# Fitting a nanobody to a MoaD/ThiS family protein

The surface our nanobody covered was a patch of strands flanked by loops, one of them a proline-rich tail. It belonged to the target, a MoaD/ThiS family protein from Bacteroidota.

Target sequence: MSVSVHYHGILADIAHRFSETYEVVSSTENLLQQLYEKYPEAKKYVFRIALNNCMISDNSKVSDGDTIDLIPPFPGG

Starting nanobody: QVQLVESGGGLVQVGGSLRLSCVVSGSDFSDAWVGWYRQAPGKRREMVADILPDGKAFYAGSVKGRFTISRDNAKKTSYLQMNNVKPEDTGVYYCRLTDYGDYWGQGTQVTVSS

This is the structural model for those sequences.
Amino acid sequence: MSVSVHYHGILADIAHRFSETYEVVSSTENLLQQLYEKYPEAKKYVFRIALNNCMISDNSKVSDGDTIDLIPPFPGG
Amino acid sequence: QVQLVESGGGLVQVGGSLRLSCVVSGSDFSDAWVGWYRQAPGKRREMVADILPDGKAFYAGSVKGRFTISRDNAKKTSYLQMNNVKPEDTGVYYCRLTDYGDYWGQGTQVTVSS
Repeated sequence: MSVSVHYHGILADIAHRFSETYEVVSSTENLLQQLYEKYPEAKKYVFRIALNNCMISDNSKVSDGDTIDLIPPFPGG
Repeated sequence: QVQLVESGGGLVQVGGSLRLSCVVSGSDFSDAWVGWYRQAPGKRREMVADILPDGKAFYAGSVKGRFTISRDNAKKTSYLQMNNVKPEDTGVYYCRLTDYGDYWGQGTQVTVSS
């Protein structure tokens, strides 16, 4: 299973990269748990989640080949 | 000072199309994040679409597949192409620009008639 995660604004700075692949992601909530474990500093920031370019507000199922974007409210956070 | 001017609103029939424009002055624009939001009477302002400096676009689920956001950095302009409009699309549409500040236009009215 391969899910592409893209970091925008301050999140790219925290991760020191613009994107990376996550191997096992069952849901967007599961992704957030993995993100916070890997990058604890991300917990300080509010951001939105897009799944395949669709902004989502609820926990959503994630499938192989999906793209997730993590988008702060503005460039600096 | 940063100014955002929306235009292109008006009456449109259900299933029709409309193109909104947002012209920005007083900003570098090319590094800014641009969004379109809308507000129906008695409702909260809601996100419709966002476009980042590199052209990557994101949409609310309710408009995905029907609306397209774009930007022309040379003209400091963002466009919202609204296709197959529905009564639920009625509202005031606001352009939002975010760089080091957060700026809003005055809005343009879109009214979808059945």

The target's strands offered His8, Arg48, Ala50, Asp69 and Ile71, and its loops added Asn52 through Met55 and the tail, Pro72 through Pro75. Numbering ran sequentially along each chain, without an antibody scheme.

Each trial changed the template, the best nanobody so far, so changed residues always belonged to the binder and their contact partners to the target. Every structure and binding verdict here was computed, and none was measured.

## 1. T98D

We began in CDR3, where Thr98 rested against the target's Phe74 and Pro75. With aspartate, predicted binding was much weaker. Asp98 kept both contacts, though the binder's Trp33 lost His8. A charge was probably costly beside these nonpolar rings.

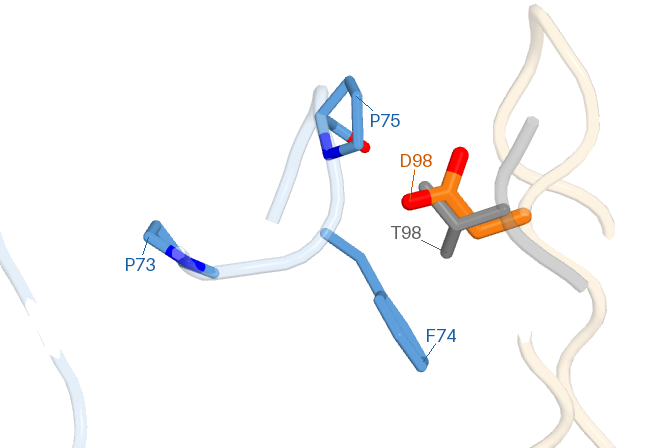
T98D near Pro73, Phe74 and Pro75, with the old side chain gray, the new one orange and target residues blue. The close-ups each come from a single predicted structure, whose polar contacts are dashed; some don't hold up in repeat predictions, and the text doesn't count them.

## 2. F58I/Y59H/R96K/D99F

In CDR2, Phe58 covered the target's Ala50, Asn53, Met55, Asp69 and Ile71, while Tyr59 made backbone hydrogen bonds with Asn53 and Met55. In CDR3, Arg96 grazed Pro73 and Asp99 grazed Pro75. Predicted binding weakened sharply, and no reliable pose emerged. Losing the broad Phe58 ring was one plausible cause.

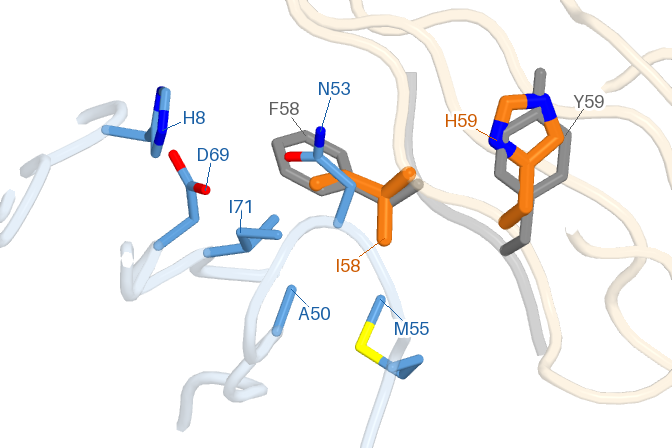
F58I/Y59H beside the target's Ala50, Asn53, Met55 and Ile71.

## 3. D50S/F58Y

Asp50 in CDR2 formed a salt bridge with the target's Arg48, and Phe58 lay over Ala50, Met55 and Ile71. The pair gave far weaker predicted binding, without a dependable pose. Either removing the charge or adding a hydroxyl against a largely nonpolar patch could have been responsible.

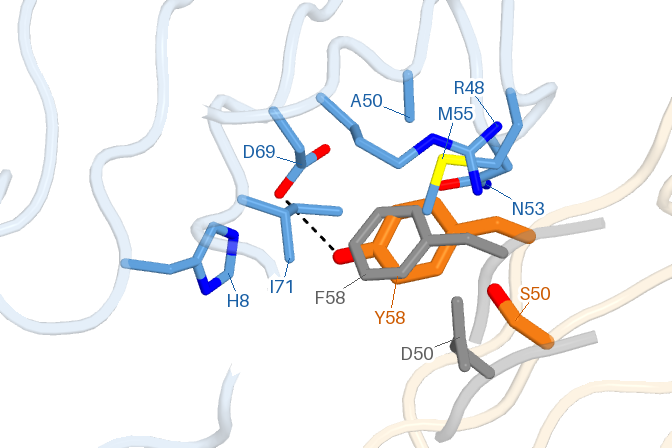
D50S/F58Y with the target's Arg48, Ala50, Met55 and Ile71.

## 4. F58W/T98K

Phe58 sat on that same patch, and Thr98 on the target's tail. Predicted binding was again much weaker, and the nanobody could not be placed with confidence. Both replacements were larger, so crowding at either site seemed possible.

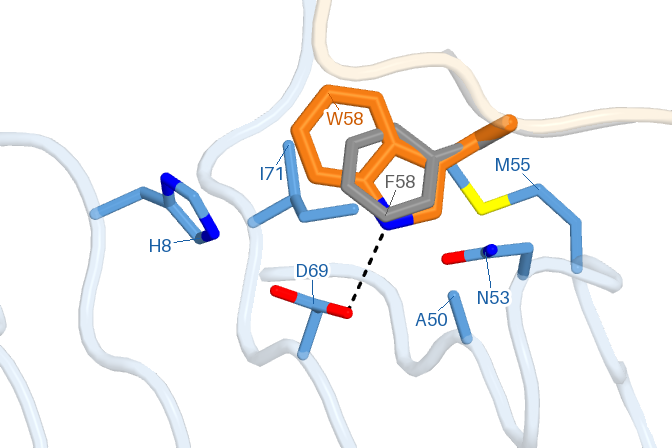
F58W among the target's Ala50, Asn53, Met55 and Ile71.

## 5. D31W

Asp31 in CDR1 only brushed the target's Pro75. Tryptophan left predicted binding about the same, and the template stood. The large ring also just skimmed Pro75, suggesting a tolerant position at the rim.

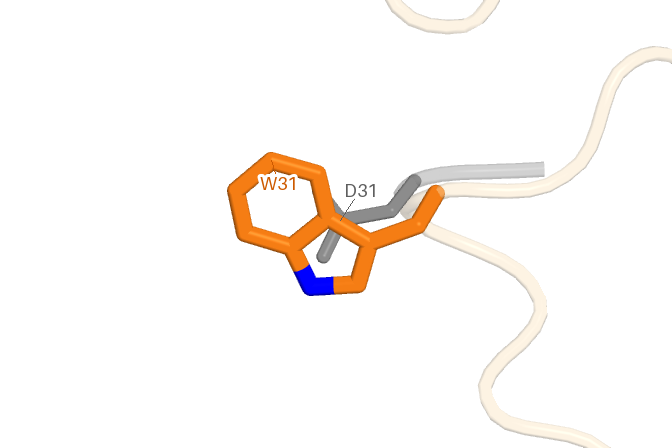
D31W, with no target residue close enough to be drawn.

## 6. T98V

Valine put a methyl in place of the hydroxyl of Thr98, which touched the target's Phe74 and Pro75. Predicted binding was weaker. Val98 held only Phe74, and the binder's Trp33 lost Pro72. Hydrophobicity alone apparently did not help, and even slight extra bulk may have disturbed the fit.

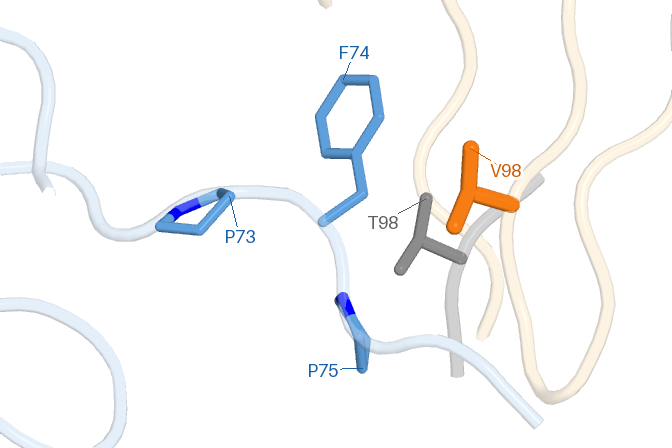
T98V beside the target's Pro73, Phe74 and Pro75.

## 7. W33L/L52W/K56P/Y100S

Trp33 in CDR1 spanned the target's His8, Gly9 and Ile71 through Pro75. Leu52 leaned on His8, Lys56 formed a salt bridge with Asp69, and Tyr100 had no steady partner. Far weaker predicted binding followed, with no trustworthy pose. Losing the ring at 33 or the salt bridge could have explained it, but neither was isolated.

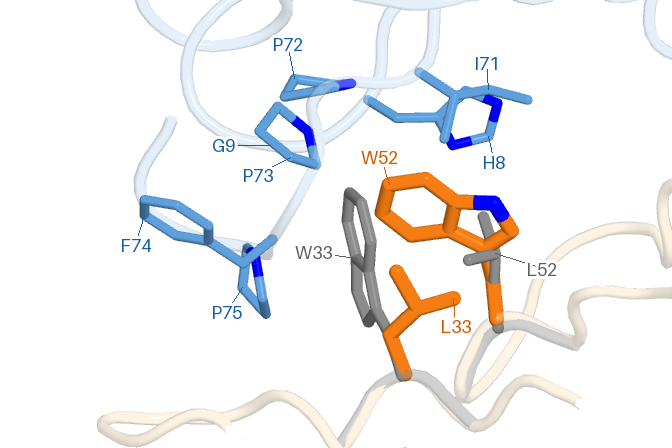
W33L/L52W laid onto the template's pose, near the target's His8, Gly9 and Ile71 through Pro75.

## 8. D31G/W33F/D99N/D102F

Asp31 and Asp99 grazed the target's Pro75, Trp33 stretched from His8 to the tail, and Asp102 in CDR3 had no lasting contact. Predicted binding was stronger, and this became the template.

Phe33 kept Ile71, Pro73, Phe74 and Pro75, and Phe102 now packed against Phe74. Gly31 and Asn99 only skimmed the tail. The binder's Lys64 lost Cys54, and its Arg96 came near the target's Arg48, a like charge. The new aromatic contact, or shedding three negative charges around a nonpolar tail, may have helped, though no single change could take the credit.

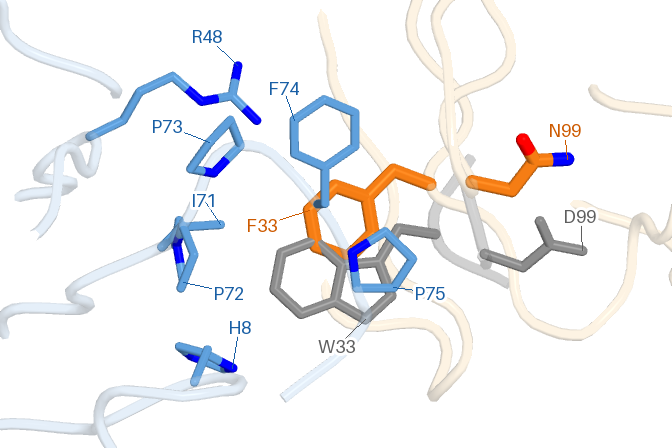
W33F/D99N with the target's His8, Arg48 and Ile71 through Pro75.

## 9. T98A

In the new template, Thr98 lay against the target's Phe74. Trimming it to alanine made predicted binding stronger, and the change was kept. Ala98 still met Phe74, and the binder's framework Tyr37 gained a hydrogen bond to Arg48. The smaller side chain probably let the surfaces settle together.

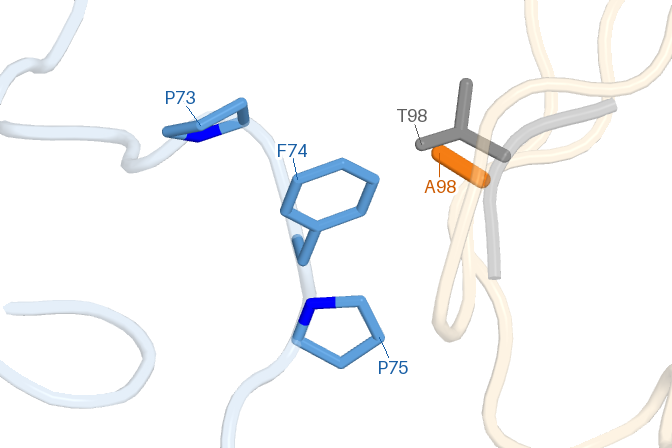
T98A beside the target's Pro73, Phe74 and Pro75.

## 10. F33I/R96I

Phe33 covered the target's Ile71 and tail, while Arg96 sat near Arg48. Predicted binding came out much weaker, with no convincing pose. Any relief of charge repulsion may have been outweighed by losing the flat ring, although Arg96 itself could have mattered.

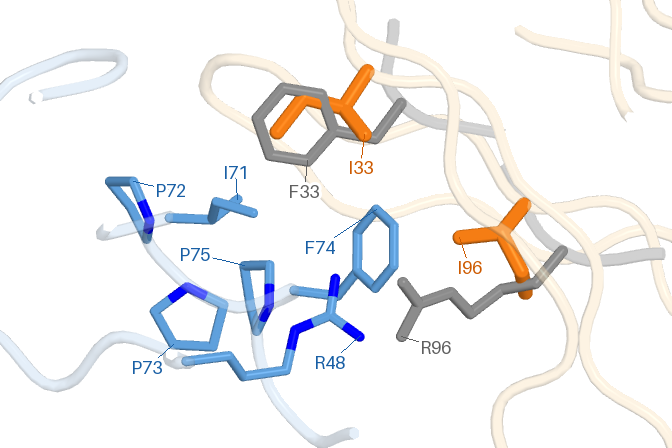
F33I/R96I near the target's Arg48 and Ile71 through Pro75.

## 11. N99H

Asn99 lightly touched the target's Phe74 and Pro75. Predicted binding was essentially unchanged, so the template kept asparagine. His99 made the same glancing contacts, consistent with another rim position.

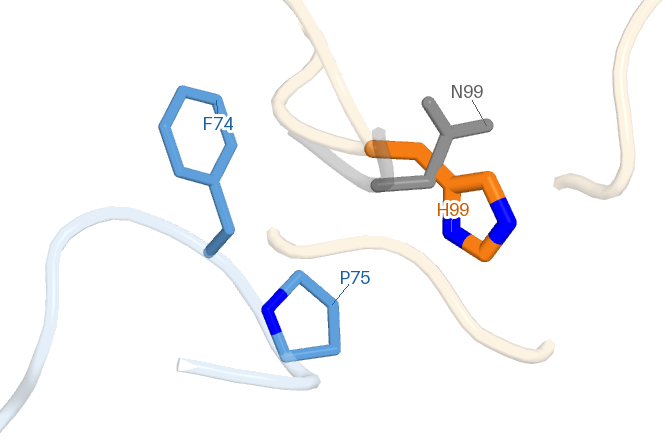
N99H next to the target's Phe74 and Pro75.

## 12. G31R/F33H/F58W/Y59L

Gly31 brushed the target's Pro75, Phe33 lay on the tail, and Phe58 and Tyr59 both engaged Asn53 and Met55. This combination made predicted binding far weaker and left the pose uncertain. A more polar ring at 33 or a bulkier one at 58 may have spoiled the packing.

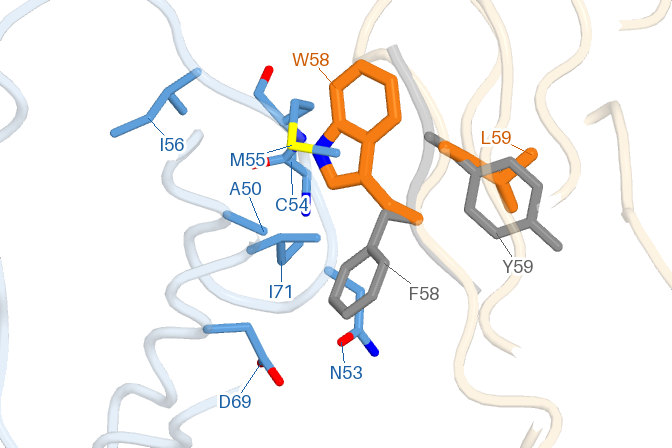
F58W/Y59L laid onto the template's pose, near the target's Ala50, Asn53, Met55 and Ile71.

## 13. G31D/F33W/A98E/Y100D

Phe33 and Ala98 pressed on the target's tail, which Gly31 and Tyr100 scarcely reached. Predicted binding weakened greatly. Glu98 packed against Pro73 and Phe74 and hydrogen-bonded to the Phe74 backbone. However, Trp33 traded Phe74 for Pro72, neither new aspartate held a contact, and the binder's Tyr37 lost its bond to Arg48. The new hydrogen bond probably could not repay the added bulk and charge.

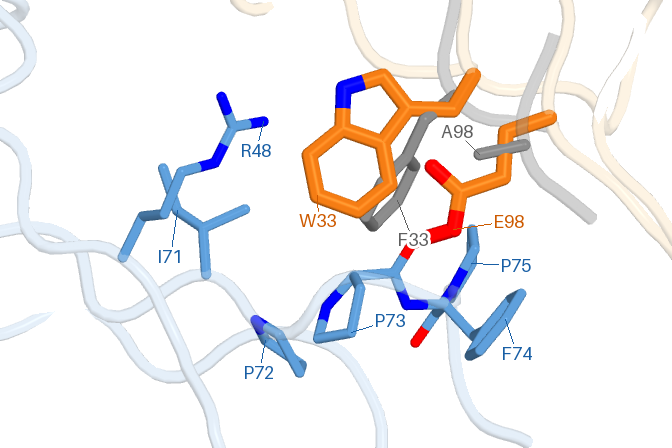
F33W/A98E with the target's Arg48 and Ile71 through Pro75.

## 14. A98L

Ala98 was tucked against the target's Phe74. Leucine alone made predicted binding much weaker, and no reliable pose remained. Since leucine carries no charge, size was the likely problem.

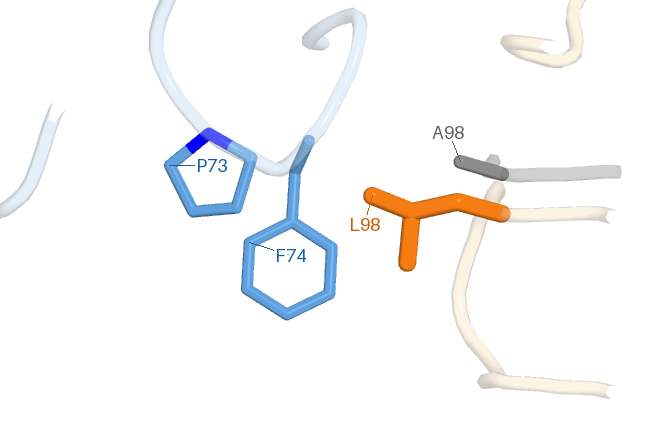
A98L beside the target's Pro73 and Phe74.

## 15. D50T/K56N/Y100E/F102D

Asp50 and Lys56 paired with the target's Arg48 and Asp69, respectively. Tyr100 grazed Phe74, and Phe102 rested on Pro73 and Phe74. The result was far weaker predicted binding, with no settled placement. Removing both bridging charges and putting acids near the tail could each have contributed.

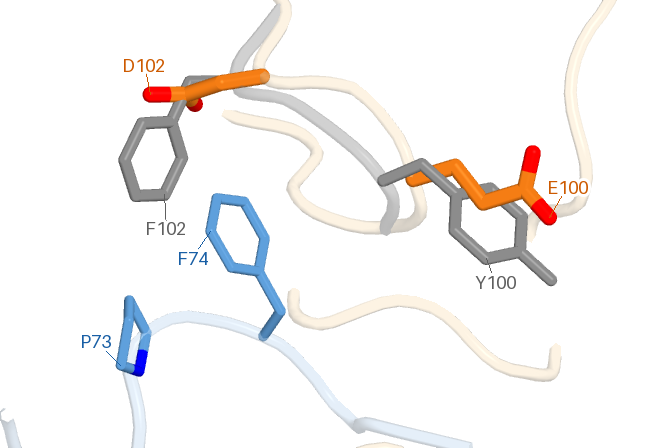
Y100E/F102D laid onto the template's pose, beside the target's Pro73 and Phe74.

## 16. D28T/G101V

Asp28 in CDR1 had no steady partner, and Gly101 in CDR3 just reached the target's Phe74. Predicted binding grew stronger, and both changes entered the template. Thr28 still lacked a partner and Val101 still only brushed Phe74, so the contacts did not explain the gain.

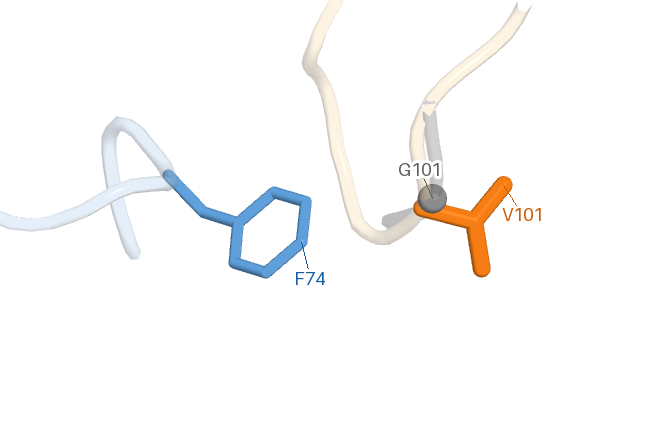
G101V near the target's Phe74.

## 17. F33V/L52F/A98M/F102D

Phe33, Ala98 and Phe102 all met the target's Phe74, while Leu52 touched His8. Predicted binding turned much weaker, without a credible pose. Losing two rings while enlarging residue 98 probably dismantled the fit around the tail.

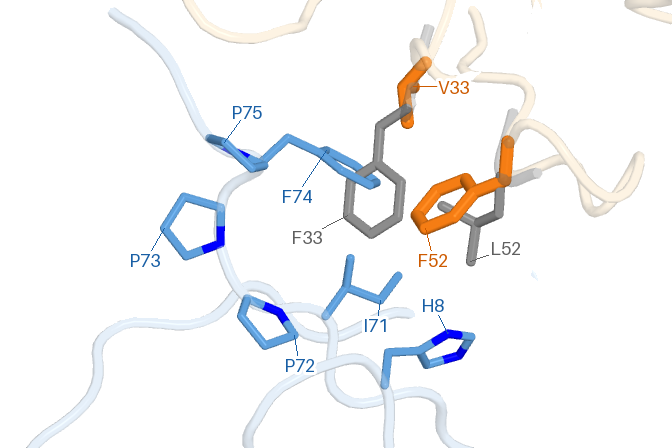
F33V/L52F with the target's His8 and Ile71 through Pro75.

## What this target wanted

The best design came from trial 16. It carried D28T/D31G/W33F/T98A/D99N/G101V/D102F, with a confidently modelled interface and far stronger predicted binding than the start.

Final nanobody: QVQLVESGGGLVQVGGSLRLSCVVSGSTFSGAFVGWYRQAPGKRREMVADILPDGKAFYAGSVKGRFTISRDNAKKTSYLQMNNVKPEDTGVYYCRLANYVFYWGQGTQVTVSS

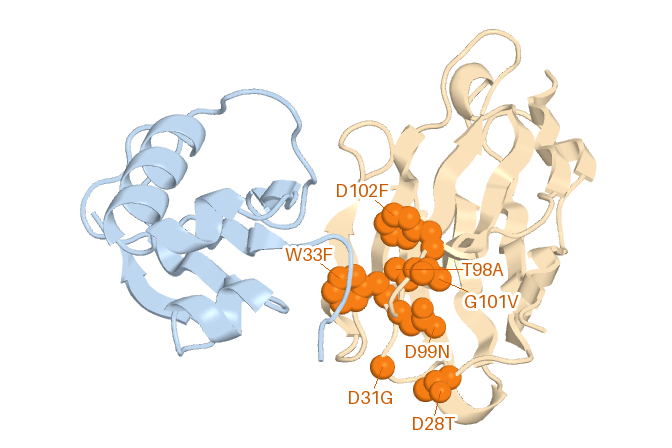
The final complex, with the target pale blue, the binder pale orange and side chains that differ from the start as orange spheres.

Around the target's Pro73, Phe74 and Pro75, the predictions favored nonpolar packing from phenylalanines at binder positions 33 and 102, with a small alanine at 98. Position 98 gave the firmest lesson, because it was changed on its own. Positions 31 and 99 tolerated the single changes tried.

Across the strands and neighboring loop, the predictions favored keeping the binder's Phe58 on the Ala50, Met55 and Ile71 patch, an acid at 50 for Arg48, and a base at 56 for Asp69, though these were changed only in combinations. Further support came from Leu52 on His8, Met47 on Met55, the Tyr59 backbone pairing, and hydrogen bonds from Tyr37 to Arg48 and Lys64 to the Asn52 backbone.

The predictions disfavored bulk or charge at 98, along with combinations that replaced Phe58, removed a salt bridge, put an aliphatic or polar residue at 33, or added acids around the tail.